# Side-chain chemistry of a minibinder against a Flexibacter flexilis GHKL domain

The site on this GHKL domain-containing protein from Flexibacter flexilis posed a problem of mixed chemistry. Its helices placed aliphatic and aromatic side chains among amides and charges of both signs, so a binder had to cover nonpolar surface while accommodating polar neighbours.

Target sequence: MVNIYHQYQMMKQNHLIVSYSGTLNGELIASLLQLSDAKLKEQQVNVRKKKNIINILIECLQNIFYHSEMELPALKECILMLSKQDDEYVIYTGNYLRQDRAKVLQAKLEKINPLSQEEIHQLYLATLDSGQISAKGGAGLGILRIIRESGQKLEYAIENIDNEHAFLGLQIKIGSLCESA

Starting 65-residue minibinder: QDEFYFDDPRAFLAILRIWLELGPDDYTYFIELLEYFVRKFPKDDPVYQEAEKLAEKILEKIKKR

This is the structural model for those sequences.
């Protein structure tokens, strides 16, 4: 038997700050960023943490838009959630992408995710020096920025939907109350 | 080649407004983004004019730190 009140209480305990499901365009990206900024101000999040959260949201929305822009009208839908769990902020994203792009992404994540924060920092600087900000499938710069800003390894899952499509889910935890020096 | 993530002018302006308040994450990335958008929009486009104003203010705040 479904207990809606219990479900509501569980969702309430993990206070959703922003939740969106649907397609993206530039106006919606702008609106989601503005809403997130306003909600974090309302919660009196310190400026440094708000900056980290917002910059990660920018990269997440950018990645969703880029991958969905590749002409998947029935599969352009995405999900974005910003929540507070205990003493952490958590961003969840989900979007569809082509299987060939999913294979490339998984290979990148398998190479990047084992790296230490120092190795991530050095790779980010090297990528930035090459001047490849937008080129070559992003060269992983967006992913590197997310890991740098969060200070944590990227939690992800790639689900096979059919022969042509996959679904990427990300979970990004933004800084506990303690940042190591 | 010119595959830039925020080709939409409203998304771009929203990001600049946020960065005016919070500061950009990375100065080099901010400059490269601005150079891209300066080339994309003609000087008489309202988006160019608004972006230029926002960028100047952001640069002033960076210099003051």
């Amino acid at each position: 038997m479904v207990n809606i009140y219990h479900q509501y209480q569980m969702m309430k305990q993990n206070h959703l700050i922003v939740s969106y499901s649907g397609t993206l365009n530039g106006e919606l990206i702008a609106s989601l960023l503005q809403l997130s900024d306003a909600k974090l101000k309302e919660q009196q999040v310190n400026v440094r943490k708000k900056k980290n959260i917002i910059n990660i949201l920018i990269e997440c929305l950018q990645n969703i838009f880029y991958h969905s822009e590749m002409e998947l009208p029935a599969l352009k839908e995405c999900i974005l959630m910003l929540s507070k769990q205990d003493d952490e902020y958590v961003i969840y994203t989900g979007n569809y992408l082509r299987q060939d792009r999913a294979k490339v992404l998984q290979a990148k994540l398998e190479k990047i995710n084992p790296l230490s924060q120092e190795e991530i920092h050095q790779l980010y600087l090297a990528t930035l020096d090459s001047g490849q900000i937008s080129a070559k499938g992003g060269a992983g710069l967006g992913i590197l920025r997310i890991i740098r800003e969060s200070g944590q390894k990227l939690e992800y899952a790639i689900e096979n939907i059919d022969n042509e499509h996959a679904f990427l889910g990300l979970q990004i935890k933004i800084g506990s109350l303690c940042e190591s020096a | 080649q010119d595959e830039f993530y925020f080709d939409d002018p409203r998304a771009f302006l929203a990001i600049l407004r946020i960065w005016l308040e919070l500061g950009p994450d990375d100065y080099t990335y901010f400059i490269e983004l601005l150079e891209y958008f300066v080339r994309k929009f003609p000087k008489d486009d309202p988006v160019y004019q608004e972006a230029e104003k926002l960028a100047e203010k952001i640069l002033e705040k960076i210099k003051k730190r």

All structures and effects were computed rather than measured, by comparing the interfaces of predicted complexes. Each design applied script-chosen binder substitutions to the running best.

## 1. Positions 18 and 21

Isoleucine 18 to leucine with glutamate 21 to aspartate was predicted to stabilize the complex, and both were carried forward. In the binder's first helix, Leu18 kept target Leu33 and Ile54 and also reached Asp37. The shorter Asp21 lost a salt bridge to target Lys50, making leucine the likelier, though unproven, source of the gain.

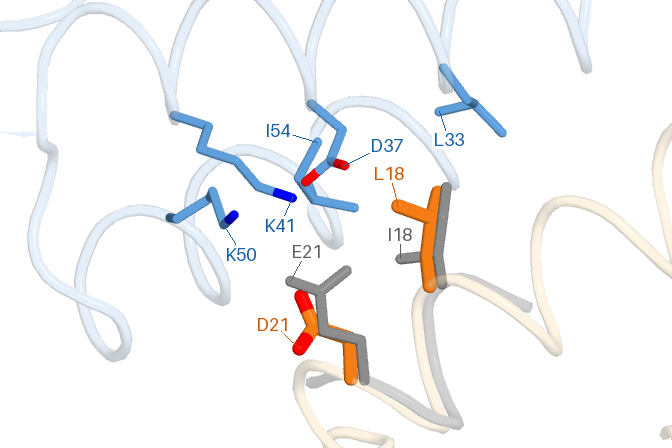
Leu18 and Asp21 (orange) replace the old side chains (gray) near target Leu33, Asp37, Lys50 and Ile54 (blue). In every panel, a dashed line is a polar contact in that particular model; only those that persist from model to model count as bonds in the text.

## 2. Positions 19 and 25

Tryptophan 19 to arginine with aspartate 25 to histidine was predicted to be severely damaging. Binder Trp19 had hydrogen-bonded to target Asn55 and covered Ile58, a dual role that a flexible cation would probably fill poorly. No reliable pose emerged to test that explanation.

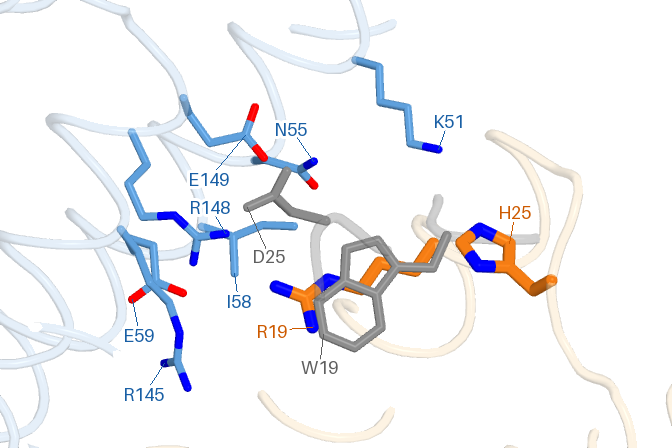
The Arg19 and His25 substitutions are shown with target Asn55, Ile58 and Glu149.

## 3. Positions 10, 14 and 32

Arginine 10 to lysine, alanine 14 to valine and glutamate 32 to aspartate were together predicted to be advantageous, giving a new running best. Lys10 preserved the salt bridge to target Glu27, and Asp32 stayed against target Ile133. Val14 extended the first helix's coverage from target Ala30 to Gln34, plausibly filling space that alanine had left open.

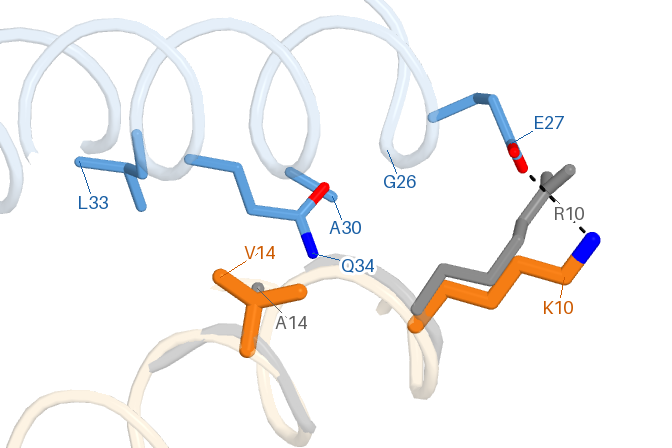
The Val14 and Lys10 substitutions appear beside target Glu27, Ala30 and Gln34.

## 4. Positions 4, 5 and 17

Phenylalanine 4 to tyrosine, tyrosine 5 to asparagine and arginine 17 to lysine were predicted to destabilize the complex. In the binder's N-terminal loop, Tyr5 had rested on target Gln62, which the smaller Asn5 only grazed. Neither Tyr4 nor Lys17 made a lasting contact, so losing the ring at position 5 was a plausible cause.

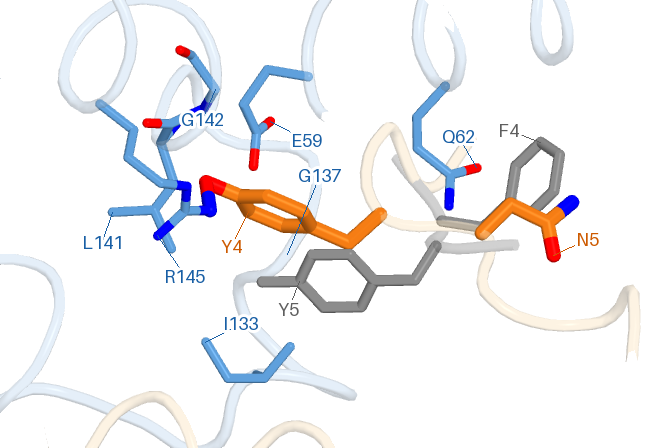
The Tyr4 and Asn5 substitutions are drawn with target Glu59, Gln62 and Arg145.

## 5. Positions 5 and 22

Pairing tyrosine 5 to asparagine with leucine 22 to methionine was predicted to be damaging. Asn5 hydrogen-bonded to the backbone of target Gln62 and touched Tyr66, while Met22 retained leucine's target partners, Lys50, Lys51 and Ile54. These contacts did not explain the decline.

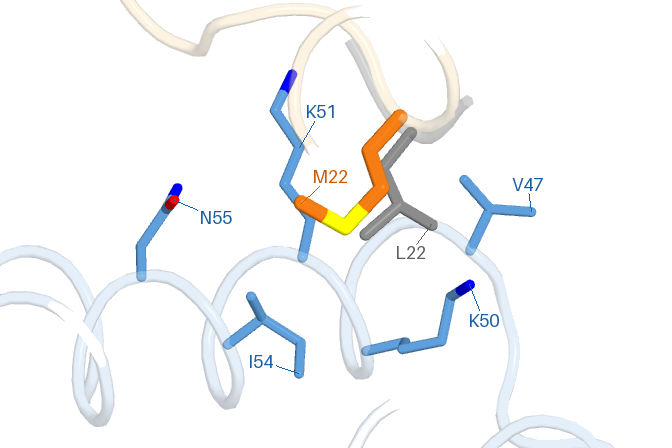
The Met22 substitution is shown among target Lys50, Lys51 and Ile54.

## 6. Position 3

Glutamate 3 to glutamine was predicted to be tolerated without benefit, and was not kept. Neither loop side chain engaged the target steadily, consistent with the charge mattering little here. Binder Asp26 lost its salt bridge to target Arg148 at no evident cost.

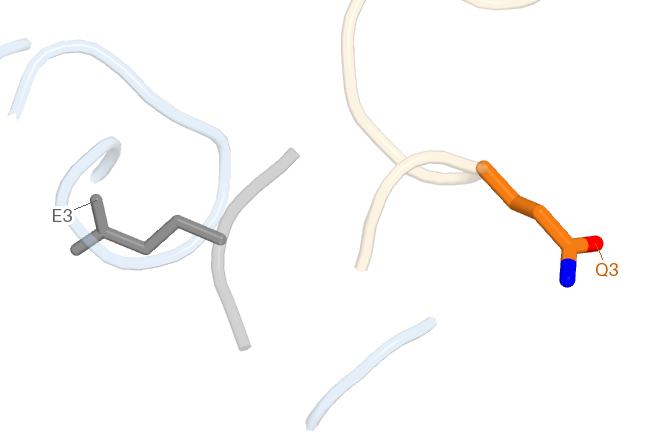
The Gln3 substitution is shown with the old binder laid onto the new pose and no target residue near enough to draw.

## 7. Positions 1, 21 and 52

Glutamine 1 to histidine, aspartate 21 to glutamate and glutamate 52 to isoleucine were predicted to stabilize the complex, and all entered the running best. His1 gained contact with target Met70. The restored Glu21, longer by one methylene, recovered its salt bridge to target Lys50, although the like charge of Asp37 remained close. Ile52, in the third helix, had no stable target partner. Contacts also changed elsewhere, including a new hydrogen bond from the binder's Gly23 backbone to target Asn55, so no single substitution could be credited.

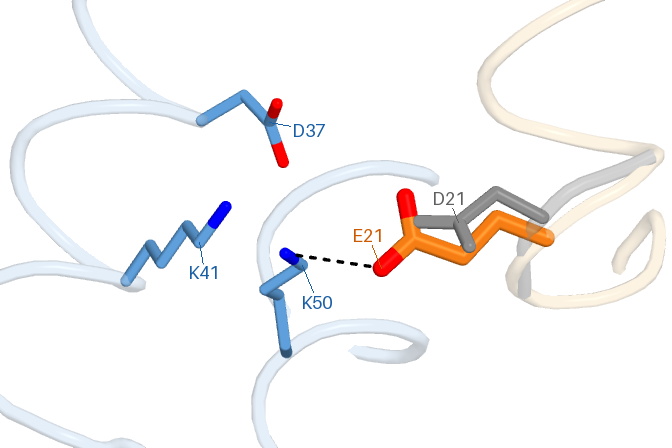
The Glu21 substitution appears with target Asp37, Lys41 and Lys50.

## 8. Position 1

For histidine 1 to isoleucine, the predicted effect was neutral, and histidine stayed. Ile1 lost target Met70, and binder Phe4 left target Phe65 and Met70. New polar contacts, including binder Asp26 with target Arg148, may have compensated.

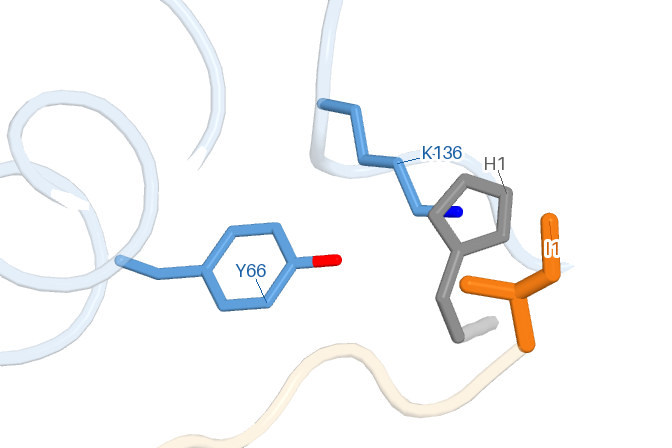
The Ile1 substitution is drawn with target Tyr66 and Lys136, the old binder laid onto the new pose.

## 9. Positions 3, 5 and 22

Glutamate 3 to phenylalanine, tyrosine 5 to asparagine and leucine 22 to methionine were predicted to destabilize the complex greatly. Phe3 found target Ile133 and Met22 kept leucine's partners, but Asn5 scarcely reached target Gln62. The binder shifted, and its Phe4 lost target Phe65, Tyr66 and Met70, a largely nonpolar patch that the new contacts apparently could not replace.

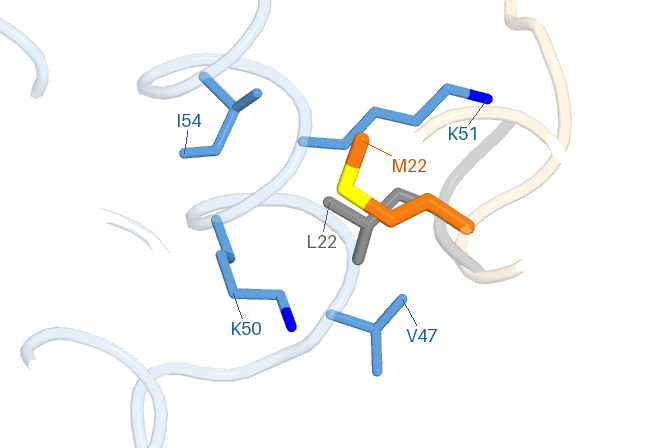
The Met22 substitution is shown near target Val47, Lys50, Lys51 and Ile54.

## 10. Positions 4, 5 and 29

Combining phenylalanine 4 to tyrosine, tyrosine 5 to asparagine and tyrosine 29 to leucine was predicted to be damaging. In a shifted pose, Tyr4 left the target's Phe65 patch and hydrogen-bonded to Glu59 and Arg145. Asn5 touched target Phe65, while Leu29 kept target Arg145 but lost Gln62. Binder Phe6 also lost target Ile29, Leu61 and Phe65, suggesting that hydrogen bonds were a poor trade for nonpolar burial.

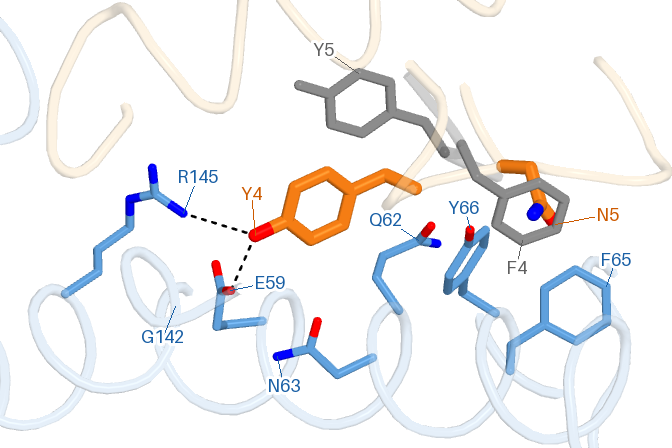
The Tyr4 and Asn5 substitutions appear with target Glu59, Gln62, Phe65 and Arg145.

## 11. Positions 4, 11 and 23

Phenylalanine 4 to tyrosine, alanine 11 to lysine and glycine 23 to alanine were predicted to be highly damaging. The binder could not be placed reliably. Its Ala11 had sat against target Gly26, where lysine may not have fitted, and Gly23 may have allowed the turn that bonded to target Asn55. Tyr4 also added a hydroxyl to a well-packed ring.

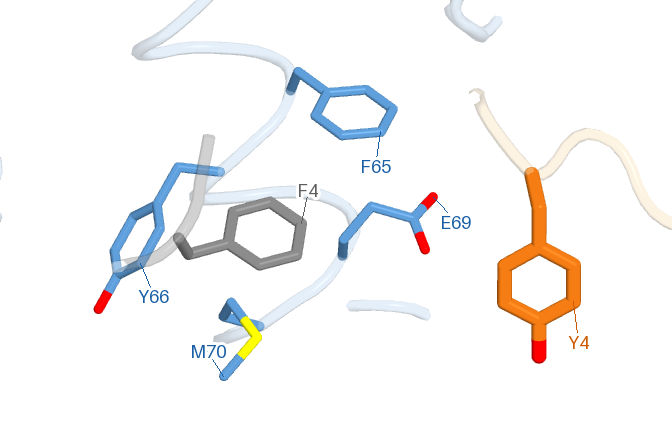
The Tyr4 variant is laid onto the earlier pose beside target Phe65, Tyr66, Glu69 and Met70.

## 12. Positions 2, 4 and 18

With aspartate 2 to glutamate, phenylalanine 4 to methionine and leucine 18 to arginine, the complex was predicted to be strongly destabilized. The binder adopted a different pose, with Met4 moving to target Glu59, Asn63 and Gly142, and Glu2 making only glancing contact. Arg18 paired with target Glu27, perhaps because leucine's place against target Ile54 was ill suited to a charge.

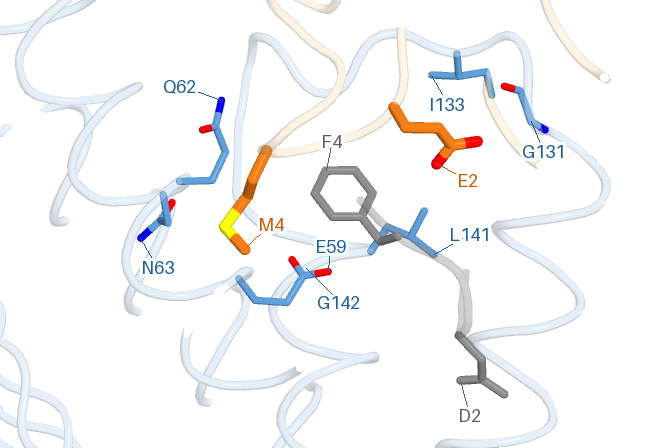
The Met4 and Glu2 substitutions are shown near target Glu59, Asn63 and Ile133, the old binder laid onto the new pose.

## 13. Positions 5 and 26

Tyrosine 5 to leucine with aspartate 26 to tryptophan was predicted to be very damaging. Trp26 still touched target Tyr124, but gave up the loop carboxylate's hydrogen bond to it and salt bridge to target Arg145. Leu5 kept target Gln62 and reached Ile29, while binder Phe6 lost Ile29 and Phe4 lost target Phe65 and Met70. Either disruption could have contributed.

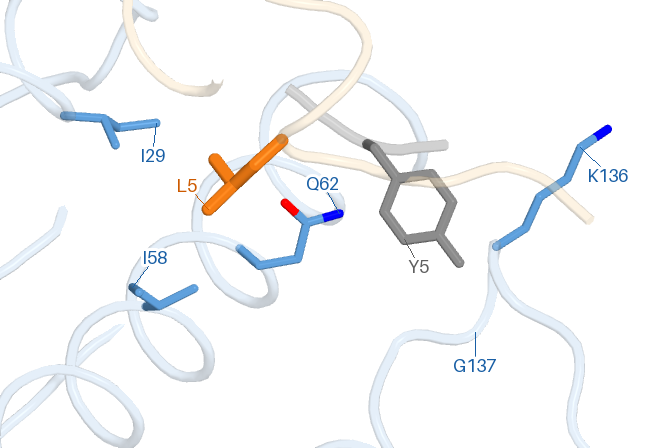
The Leu5 substitution is drawn with target Ile29, Ile58 and Gln62.

## 14. Positions 21, 22 and 23

Glutamate 21 to tryptophan, leucine 22 to tryptophan and glycine 23 to glutamate were predicted to destabilize the complex severely. The original residues, where the first helix ended, had engaged target Lys50, Lys51, Ile54 and Asn55. The indoles removed a salt-bridging acid and may have crowded this corner, but there was no dependable pose to inspect.

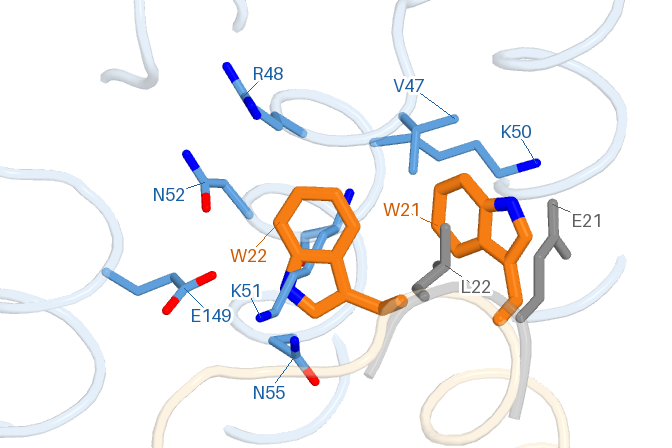
The Trp21 and Trp22 substitutions are laid onto the earlier pose near target Lys50, Lys51 and Asn55.

## 15. Position 25

On its own, aspartate 25 to threonine was predicted to be advantageous, and it joined the running best. In the loop after the first helix, Asp25 had touched target Asn55 and lain near the acidic Glu149. Neutral Thr25 rested against target Arg145 instead, suggesting relieved repulsion together with a suitable fit. Histidine had also removed the acid in design 2, but the accompanying loss of Trp19 could have masked any benefit.

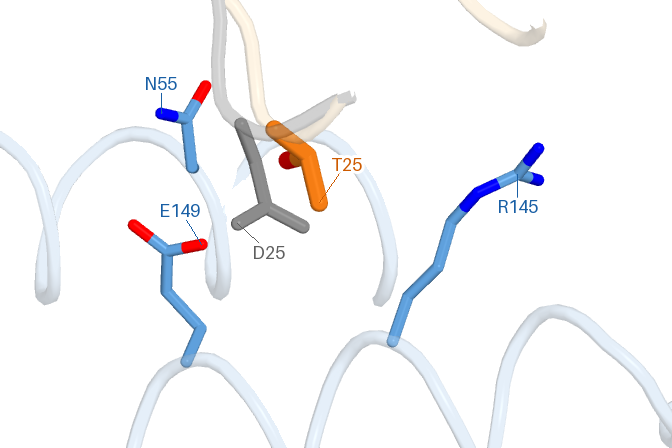
The Thr25 substitution appears with target Asn55, Arg145 and Glu149.

## 16. Positions 6, 11 and 24

Phenylalanine 6 to histidine, alanine 11 to tyrosine and proline 24 to serine were predicted to be severely damaging, leaving the pose uncertain. Phe6 had nestled among target Ile29, Leu61, Gln62 and Phe65, surroundings probably too nonpolar for histidine. Tyr11 may have been too bulky beside target Gly26, and Ser24 may have loosened the binder's loop.

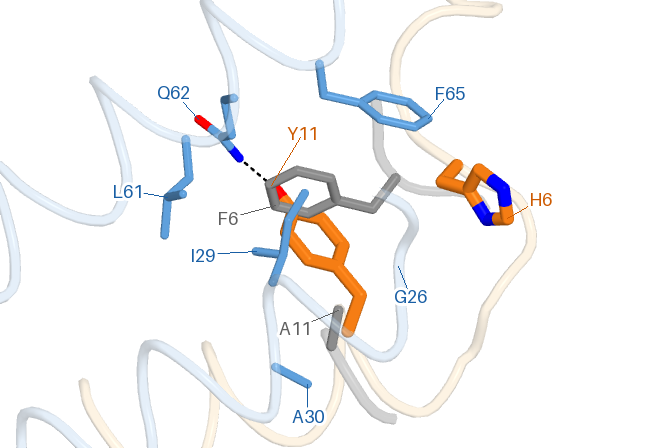
The His6 and Tyr11 substitutions are shown with target Gly26, Ile29, Leu61 and Phe65.

## 17. Position 22

Leucine 22 to methionine, made alone, was predicted to destabilize the complex. Met22 kept target Lys51 and Ile54 but lost Lys50, and binder Val14 lost target Leu33. A new salt bridge from binder Glu21 to target Lys41 did not offset this. Compact, branched leucine seemed the better fit, so methionine may also have contributed in designs 5 and 9.

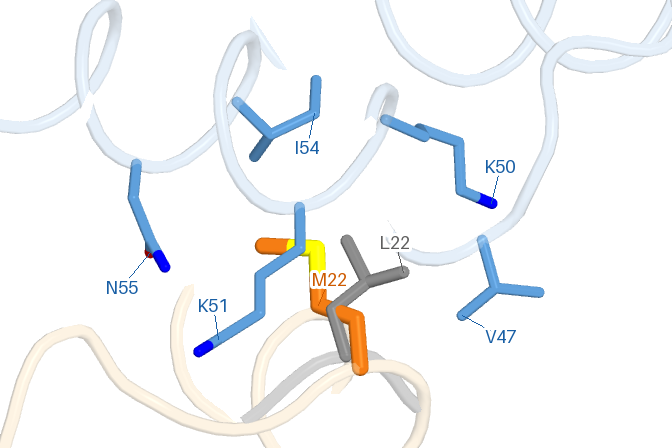
The Met22 substitution is drawn beside target Lys50, Lys51 and Ile54.

## 18. Positions 5, 18 and 29

Tyrosine 5 to valine, leucine 18 to alanine and tyrosine 29 to phenylalanine were predicted to be highly damaging. Ala18 hardly reached target Ile54, and Val5 moved onto the target's Phe65 patch as binder Phe4 lost Phe65 and its backbone hydrogen bond to target Gln62. Phe29 kept target Arg145 and added Ile58, apparently too little to compensate.

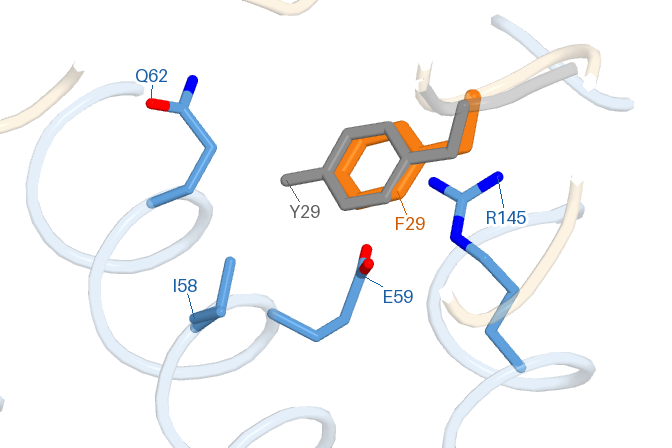
The Phe29 substitution appears with target Ile58, Glu59, Gln62 and Arg145.

## What the predictions favored

Design 15 was the best overall, with a complex predicted to be far more stable than the starting one. It differed from the start by His1, Lys10, Val14, Leu18, Thr25, Asp32 and Ile52.

Final sequence: HDEFYFDDPKAFLVILRLWLELGPTDYTYFIDLLEYFVRKFPKDDPVYQEAIKLAEKILEKIKKR

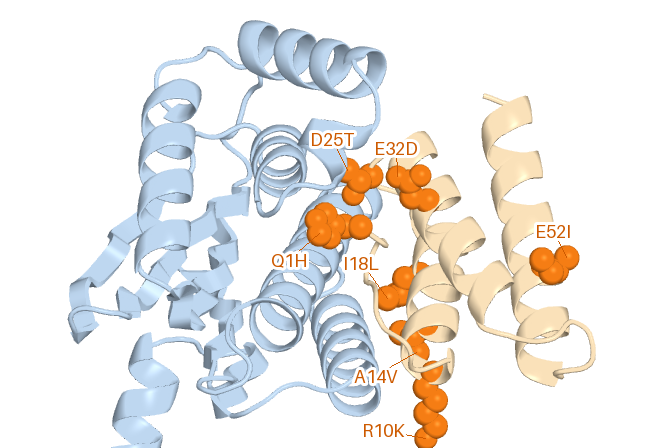
The whole final complex shows the target in pale blue and the binder in pale orange, with side chains changed from the start as orange spheres.

The predictions favored an aromatic N-terminal loop, with Phe4 on target Phe65, Tyr66 and Met70, Tyr5 on target Gln62, and Phe6 against target Ile29 and Leu61. Along the first helix they favored nonpolar Val14, Ile15, Leu18, Trp19 and Leu22 over the target's Leu33, Ile54 and Ile58 surface, flanked by small residues at binder positions 11 and 23. Around this core, binder Lys10 paired with target Glu27, and binder Glu21, Asp26 and Asp32 with target Lys50, Arg145 and Lys136, respectively.

The firmest preferences, each isolated by a single substitution, were threonine over aspartate at binder position 25 and leucine over methionine at 22. On the weaker evidence of combined substitutions, the predictions disfavored replacing the N-terminal aromatics, Trp19 or Asp26, enlarging positions 11 and 23, and making position 18 small or charged.